# Side-chain swaps in a minibinder against an archaeal AsnC/Lrp ligand-binding domain

The target is an archaeal protein annotated as a transcription regulator AsnC/Lrp ligand binding domain-containing protein.

Target sequence: MRRLELMELSGSVKAVLHLFVESGKLEDVCERLAKLPQTLDVYEVTGEYDIIAIIAVSSVEELRKFTSKVLPSVEGVKSSVTSVILHTHKRNGVETWE

Starting binder sequence: GEFEIVYGDSVIRGYESDDSVRLVLEIPLGADPDEFWLLVALMSKSKNWKKMFSIFKKLAEEVKNNPNASDEEIEKLILKYAGEAKKVIKAQ

A model of the two together, with the target as the first chain:
Amino acid sequence: MRRLELMELSGSVKAVLHLFVESGKLEDVCERLAKLPQTLDVYEVTGEYDIIAIIAVSSVEELRKFTSKVLPSVEGVKSSVTSVILHTHKRNGVETWE
Amino acid sequence: GEFEIVYGDSVIRGYESDDSVRLVLEIPLGADPDEFWLLVALMSKSKNWKKMFSIFKKLAEEVKNNPNASDEEIEKLILKYAGEAKKVIKAQ
């Protein structure tokens, strides 16, 4: 329905996922996320959430599909918050202009 | 500046400083708020992010001022302001 519009309005997109997972599922969720082609990084973290994952997709429509189809299929994820990365100033120790 | 828009069980928040804009989505598993993804795409495409942020902030204010609005009424408001946002992109 809105798929073509989302593809036309954006180029590639990166996002930070903050995941809260079910007790006892942390390792399984991390392993599943690490195998996804969209995943750049997966970190177990301390604090408010259990996992931070960095993902990259080819468009906002693909980000939508990831959050609406892929992420719910990962057993053990209780909730997620997605921060859309608008600009990257430095990556892997290297400054960027994006 | 900042804004928050609640639509169904989902929330989009925006945060603005002089040098940056950040969009944060809280979407329950299984939810797919189509209108929020439109807002994300519009901000991502925009070269005039301050003006885009002010449009989203006006949208958020109107939604907040109508706390009894149905999901359909909120959808119409989002699409109205998305129309304004598209004009910003077209002008760039």

All structures here are modelled, and every statement about binding is a prediction drawn from those models rather than a measurement.

## Trial 1

Engagement of the target by the L38M+S44P variant is predicted to wane relative to the starting design, which remains the incumbent. Both positions lie in the binder's first helix, where Leu38 rests against target Arg2 and Ser44 grazes target Ser10. The variant cannot be placed reliably on the target. Proline lacks a backbone amide hydrogen and may distort the helix, although methionine could also contribute.

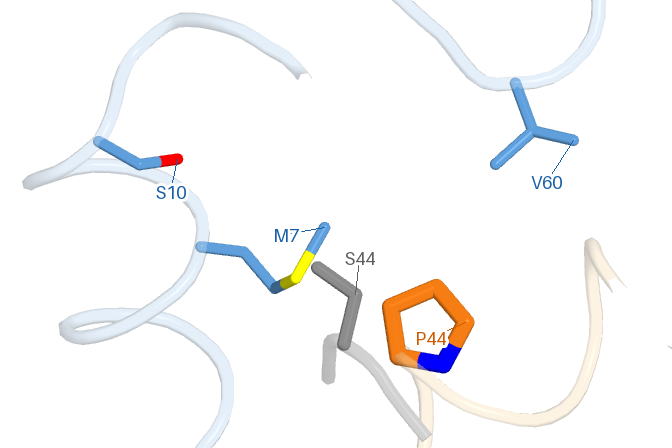
S44P beside target Met7, Ser10 and Val60, with the old side chain in gray, the new one in orange and target residues in blue. Each close-up shows one of several predicted models, with close polar atoms joined by dashes; the text counts only contacts that most of the models share.

## Trial 2

R22H+L23Q+M43V appears to impair binding in the model and is discarded. Leu23, in the binder's third strand, forms a backbone hydrogen bond with target Val84, while binder Arg22 and Met43 only brush target Leu86. No dependable complex emerges. Glutamine keeps the backbone groups needed for pairing, so any harm from it may come from placing a polar side chain in nonpolar surroundings.

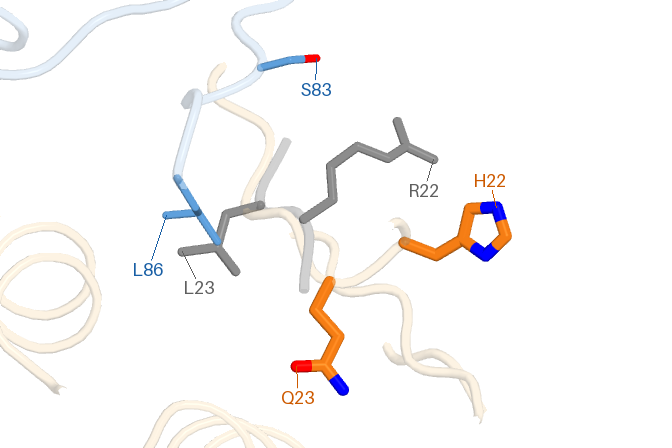
L23Q and R22H near target Ser83 and Leu86, with the variant laid onto the earlier design's pose.

## Trial 3

Were the binder to take on V6P+L38E, the predicted result would be a loss of binding, so the incumbent stands. Binder Val6, in the first strand, has no lasting contact with the target, and binder Leu38 lies against target Arg2. Although glutamate could in principle pair with that arginine, the variant's position is unresolved. A strand disrupted by proline and a lost hydrophobic contact are both plausible causes.

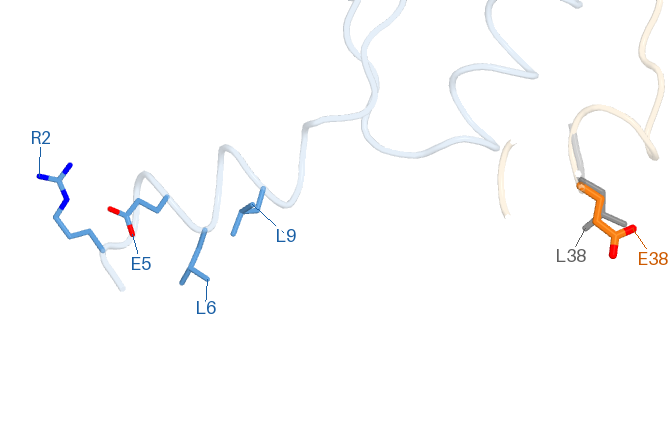
L38E with target Arg2, Glu5, Leu6 and Leu9.

## Trial 4

The L38P+L42E+I89A variant is predicted to be a worse binder than the incumbent and is dropped. Binder Leu38 and Leu42 meet target Arg2 and Leu9, respectively, and Ile89 in the binder's third helix lightly touches Leu9. The model finds no convincing placement afterward. Together, the swaps strip hydrophobic surface from the side facing this target helix and add a helix-breaking residue, either of which could explain the loss.

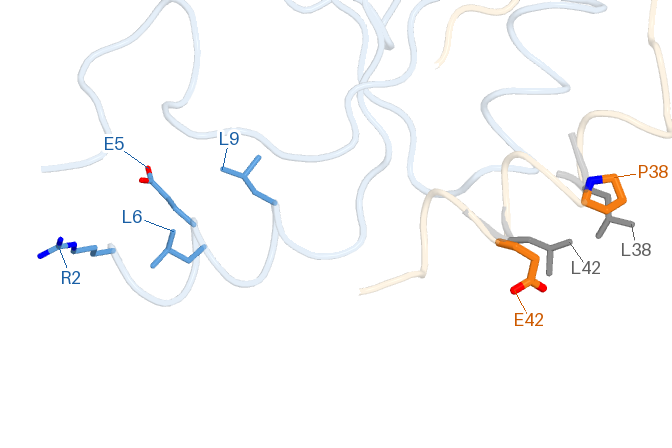
L38P and L42E with target Arg2, Glu5, Leu6 and Leu9.

## Trial 5

Variant D34E+W37Y+K86D behaves as a greatly improved binder in the model and becomes the incumbent. In the binder's first helix, Asp34 forms salt bridges with target Arg2 and Arg64, whereas the longer Glu34 pairs with Arg3 and still leans on Arg64. Binder Tyr37 keeps the tryptophan's contacts with target Val60, Leu63 and Arg64, adds Met7, and hydrogen-bonds to Thr67, which the tryptophan simply rests against.

In the binder's third helix, Asp86 trades the lysine's salt bridge with target Glu5 for one with Arg2. Binder Ala41, Leu42 and Lys45 also gain contact with target Leu6. Acidic groups matched to the arginines and an aromatic ring with a polar tip probably suit this surface, but no single swap can be credited.

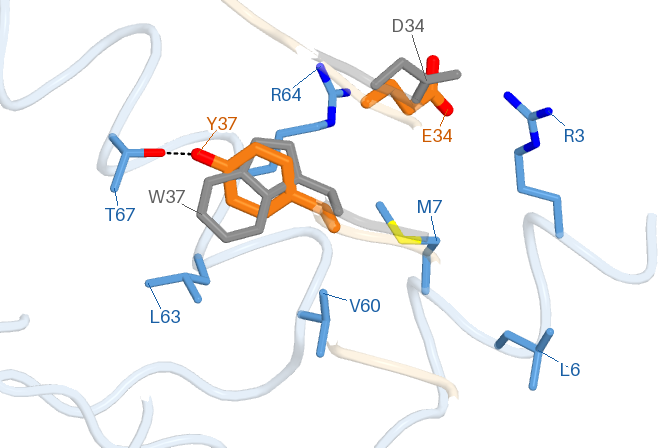
W37Y and D34E among target Arg3, Leu6, Met7, Val60, Leu63, Arg64 and Thr67.

## Trial 6

Assuming the binder acquires L25P+E26N+D32N, the complex is expected to be much less stable, and the incumbent is retained. Binder Leu25 pairs through its backbone with target Thr82, Glu26 lies against target Val81, and the loop residue Asp32 forms a salt bridge with target Arg64. The variant has no trustworthy docked arrangement. Proline probably disrupts the strand pairing, while asparagine at position 32 removes the charge that complements the arginine.

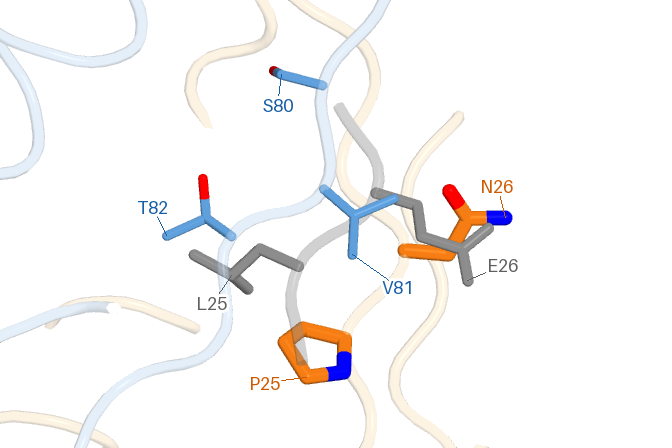
L25P and E26N opposite target Ser80, Val81 and Thr82.

## Trial 7

Engagement of the target by the R22L+L29W+S44V variant is predicted to persist essentially unchanged, and the swaps are not carried forward. In a binder loop, Leu29 contacts target Val77 and Lys78; the larger tryptophan keeps Val77 and reaches Leu71 and Pro72 instead of Lys78. Binder Leu22 makes new but glancing contact with target Ser83 and Val84, and binder Val44, like the serine, skims target Ser10 and Val60. The added hydrophobic surface seems tolerated without net benefit.

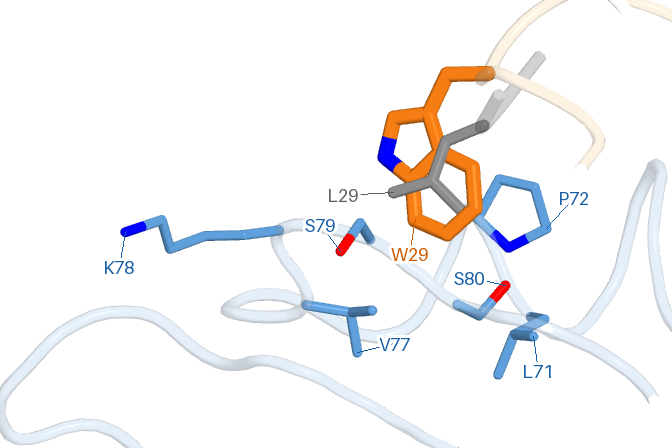
L29W with target Leu71, Pro72, Val77, Lys78, Ser79 and Ser80.

## Trial 8

L38A+S44P appears to impair modelled binding severely and is set aside. In the incumbent, binder Leu38 sits against target Leu6, and binder Ser44 is at the fringe of target Ser10 and Val60. The variant yields no reliable complex. Alanine gives up most of the leucine's hydrophobic bulk, and proline may again deform the helix. Since valine at position 44 is tolerated in trial 7, the serine itself seems dispensable.

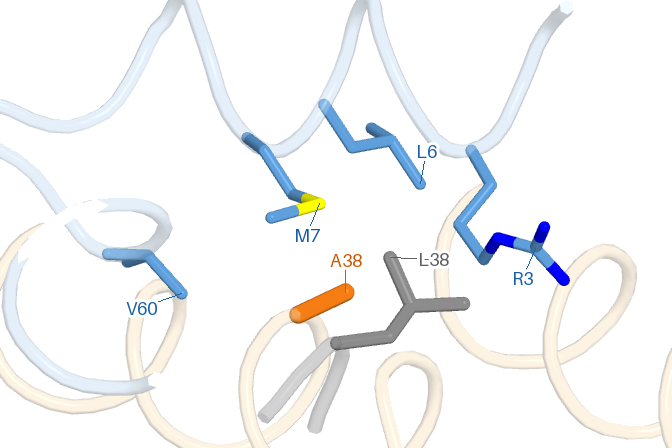
L38A near target Arg3, Leu6, Met7 and Val60.

## Trial 9

Were the binder to take on E34K+E35Y+L42A, binding would be expected to weaken, so the incumbent is kept. Binder Lys34 still lies along target Arg64 but loses the glutamate's salt bridge with Arg3. Binder Tyr35 meets target Leu4, where the glutamate only grazes Arg3, and binder Ala42 gives up target Leu6 for a faint contact with Met7.

Binder Ala41 and Lys45 also lose Leu6, and binder Tyr37 loses Met7. A positive charge among arginines and thinner hydrophobic packing probably outweigh the new contact.

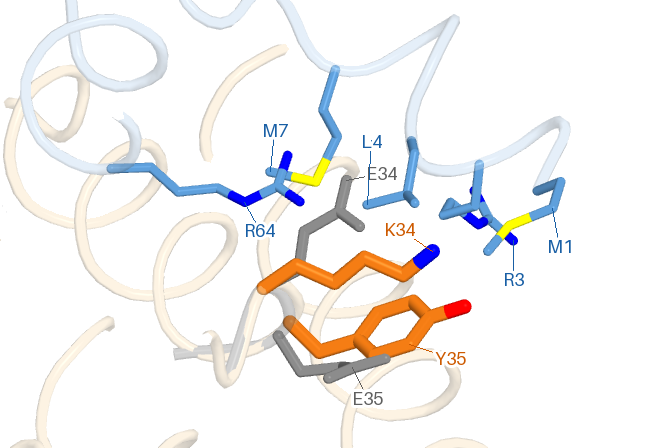
E34K and E35Y with target Met1, Arg3, Leu4, Met7 and Arg64.

## Trial 10

The V21Q+Y37D+S44H variant is predicted to be a far worse binder than the incumbent and is not adopted. Binder Val21 contacts target Leu86, and binder Tyr37 nestles among target Met7, Val60, Leu63 and Arg64 while hydrogen-bonding to Thr67. The model cannot settle on a binding mode. A short, charged aspartate seems poorly suited to the tyrosine's largely nonpolar site, though polar Gln21 and bulky His44, replacing a serine near target Ser10, may share responsibility.

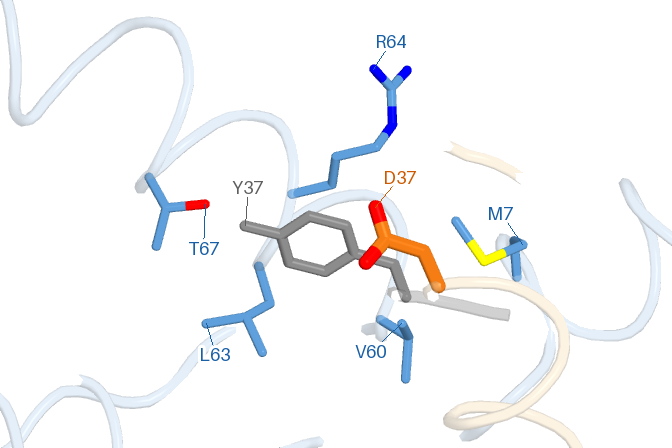
Y37D near target Met7, Val60, Leu63, Arg64 and Thr67, with the variant laid onto the earlier design's pose.

## Trial 11

Variant I27T+A41V behaves as a heavily compromised binder in the model, leaving the incumbent in place. Binder Ala41 fits against target Leu6, Met7 and Val60, while the binder's loop residue Ile27 makes marginal contact with target Ser80. No credible placement is found. The branched valine may crowd a space sized for a methyl group, although threonine could separately unsettle the loop.

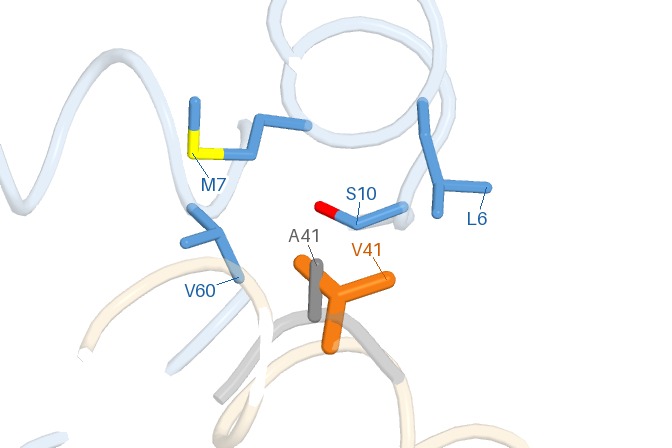
A41V among target Leu6, Met7, Ser10 and Val60.

## Trial 12

Assuming the binder acquires L29R+L79I+D86S, the complex is predicted to be less stable, and the variant is discarded. Binder Arg29 exchanges the leucine's packing against target Val77 and Lys78 for contact with Pro72 and hydrogen bonds to the backbone of Pro72 and Val77. Binder Ile79, like the leucine, just reaches target Arg3.

Binder Ser86 loses the aspartate's salt bridge with target Arg2. The new hydrogen bonds, and relief of a like-charge approach between binder Lys90 and Arg2, apparently fail to offset these losses.

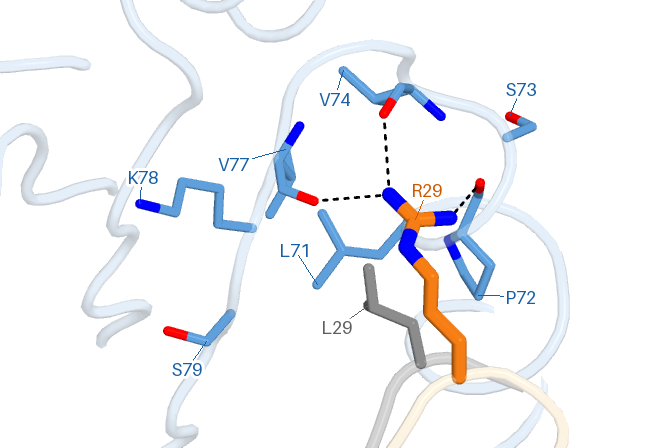
L29R with target Leu71, Pro72, Ser73, Val74, Val77, Lys78 and Ser79.

## Trial 13

Engagement of the target by the E26D+I74T variant is predicted to intensify, making it the new incumbent. Binder Asp26 retains the glutamate's charge and its contact with target Val81, and position 74, in the binder's third helix, stays clear of the target with either residue. Elsewhere, binder Leu29 gains target Leu71 and binder Tyr37 loses target Met7. These shifts suggest a small repositioning but do not clearly explain the gain.

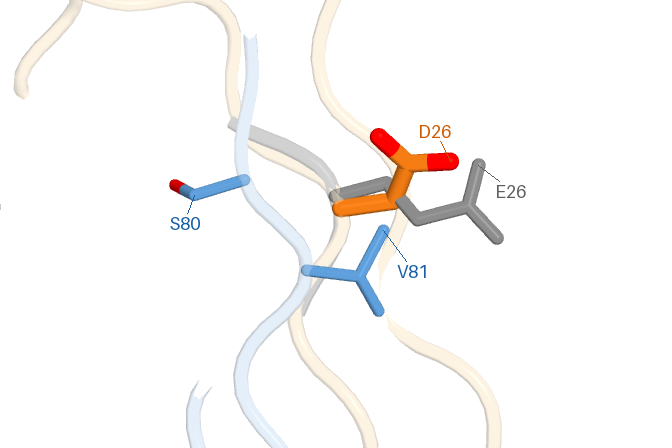
E26D beside target Ser80 and Val81.

## Trial 14

K45L+A60G+L77I appears to improve modelled binding, and all three swaps pass into the incumbent. Binder Leu45 touches target Leu6 and Ser10, as the lysine does, but offers a wholly nonpolar side chain that may suit Leu6 better. Binder positions 60 and 77, in the second and third helices, have no persistent target contacts before or after, so any effect is presumably indirect. Binder Ser44 gains a hydrogen bond to the backbone of target Ser10, while binder Leu42 loses contact with Leu6.

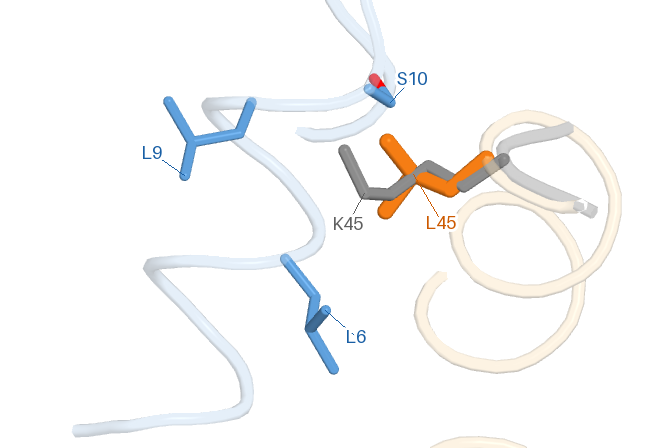
K45L with target Leu6, Leu9 and Ser10.

## Trial 15

Were the binder to take on D19N+V21S+D32Y, the predicted result would be a large loss of binding, so the incumbent is unchanged. Binder Tyr32 stays against target Ser68 and hydrogen-bonds to its backbone, but forfeits the aspartate's salt bridge with Arg64. Binder Ser21 keeps little of the valine's contact with target Leu86, and binder Asn19 loses a faint contact with target His89.

Binder Glu34 also parts from target Met7 and Arg64, although binder Tyr37 regains Met7. A weaker hold on Arg64 and Leu86 is a plausible explanation.

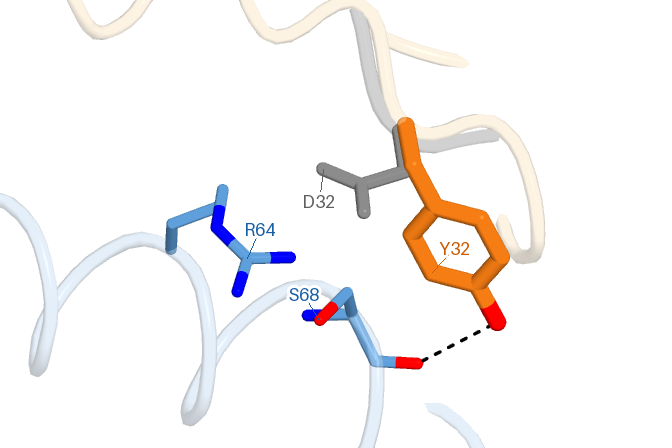
D32Y beside target Arg64 and Ser68.

## Trial 16

The L23A+Y37L variant is predicted to bind much less well than the incumbent and is dropped. Binder Leu23 contacts target Leu86 in addition to its backbone pairing with Val84, and alanine has far less side chain to offer there. Leucine at binder position 37 remains hydrophobic but lacks the ring that meets target Val60, Leu63 and Arg64 and the hydroxyl that can bond to Thr67. The complex is left undefined, and either loss could be responsible.

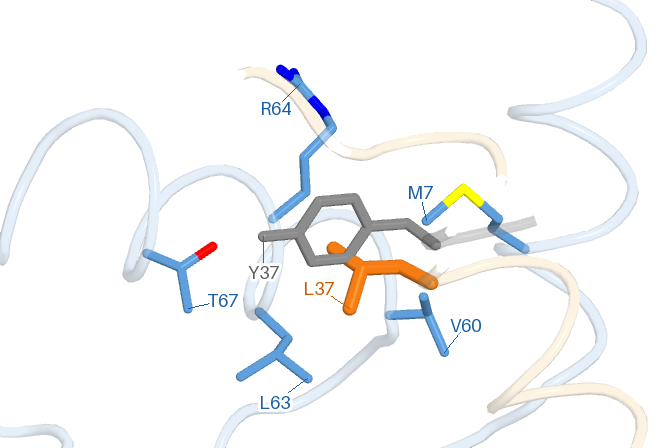
Y37L among target Met7, Val60, Leu63, Arg64 and Thr67.

## Trial 17

Variant R22M+W49R+I89V behaves in the model as a binder roughly equivalent to the incumbent, which is retained. In the binder's second helix, Trp49 only brushes target His87, whereas Arg49 lies against target Leu86 and hydrogen-bonds to its backbone. Binder Met22 grazes Leu86 as the arginine does, binder Val89 loses a slight contact with target Arg2, and binder Leu42 recovers target Leu6. These seemingly peripheral changes bring no net advantage.

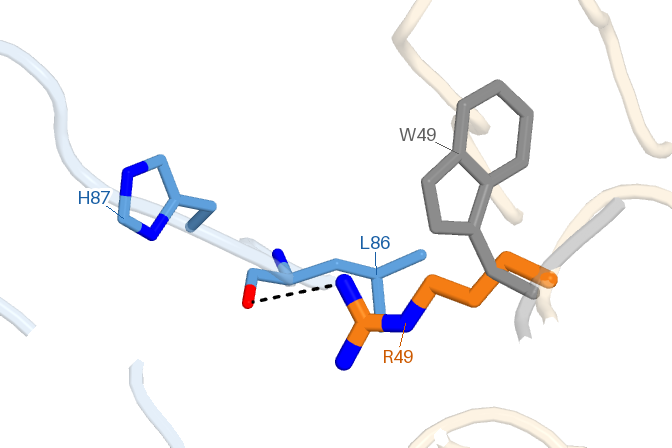
W49R with target Leu86 and His87.

## Trial 18

Assuming the binder acquires D26E+D32N+V40A, the complex is expected to be far less stable, and the swaps are not kept. Binder Asn32 lacks the charge for the salt bridge with target Arg64, and binder Ala40 shortens a side chain that touches both target Val60 and Val84. The variant cannot be docked with confidence. Glutamate at binder position 26, beside target Val81, is present in earlier well-defined complexes, so the other two swaps are likelier causes.

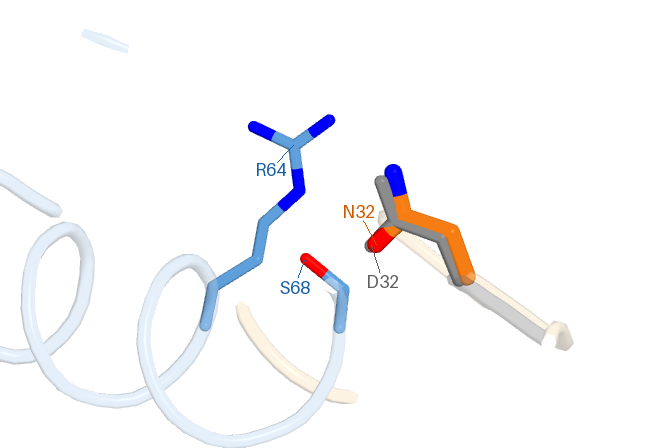
D32N near target Arg64 and Ser68, with the variant laid onto the earlier design's pose.

## The final design

The best design overall is the incumbent from trial 14, carrying E26D+D34E+W37Y+K45L+A60G+I74T+L77I+K86D. It is predicted to bind far better than the starting design, with a confidently modelled interface.

Final binder sequence: GEFEIVYGDSVIRGYESDDSVRLVLDIPLGADPEEFYLLVALMSLSKNWKKMFSIFKKLGEEVKNNPNASDEETEKIILKYAGEADKVIKAQ

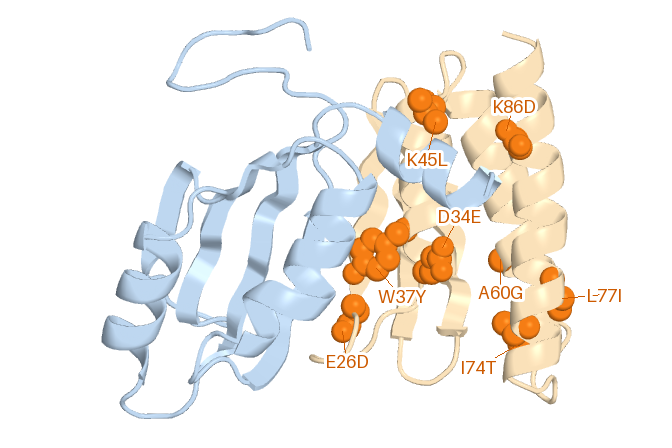
The whole final complex, with the target in pale blue, the binder in pale orange and side chains that differ from the start as orange spheres.

## What the target wants from a binder

Because every trial combines swaps, preferences at individual positions are inferences. The predictions favor an unbroken binder strand whose Leu23 and Leu25 pair by backbone hydrogen bonds with target Val84 and Thr82. Hydrophobic side chains at binder positions 21 and 23 cover target Leu86, and Asp26 lies against target Val81. At binder position 29, leucine or tryptophan suits the patch around target Leu71 and Val77.

Along the binder's first helix, the models favor tyrosine at position 37, packed against target Val60, Leu63 and Arg64 and hydrogen-bonded to Thr67. They also favor valine at 40, a small alanine at 41, and leucines at 38 and 45, which together cover target Leu6, Met7, Val60 and Val84.

Acidic side chains are favored around the target's arginines. In the final model, binder Asp32 pairs with Arg64, Glu35 with Arg3 and Asp86 with Arg2, while binder Glu34 rests against target Met7 and Arg64.

The predictions disfavor proline in the pairing strand or first helix, removal or reversal of these negative charges, smaller or polar replacements for the central hydrophobic residues, and added bulk at binder position 41. Extra contacts at the rim, such as those of binder Trp29 or Arg49, are not in themselves enough to improve predicted binding.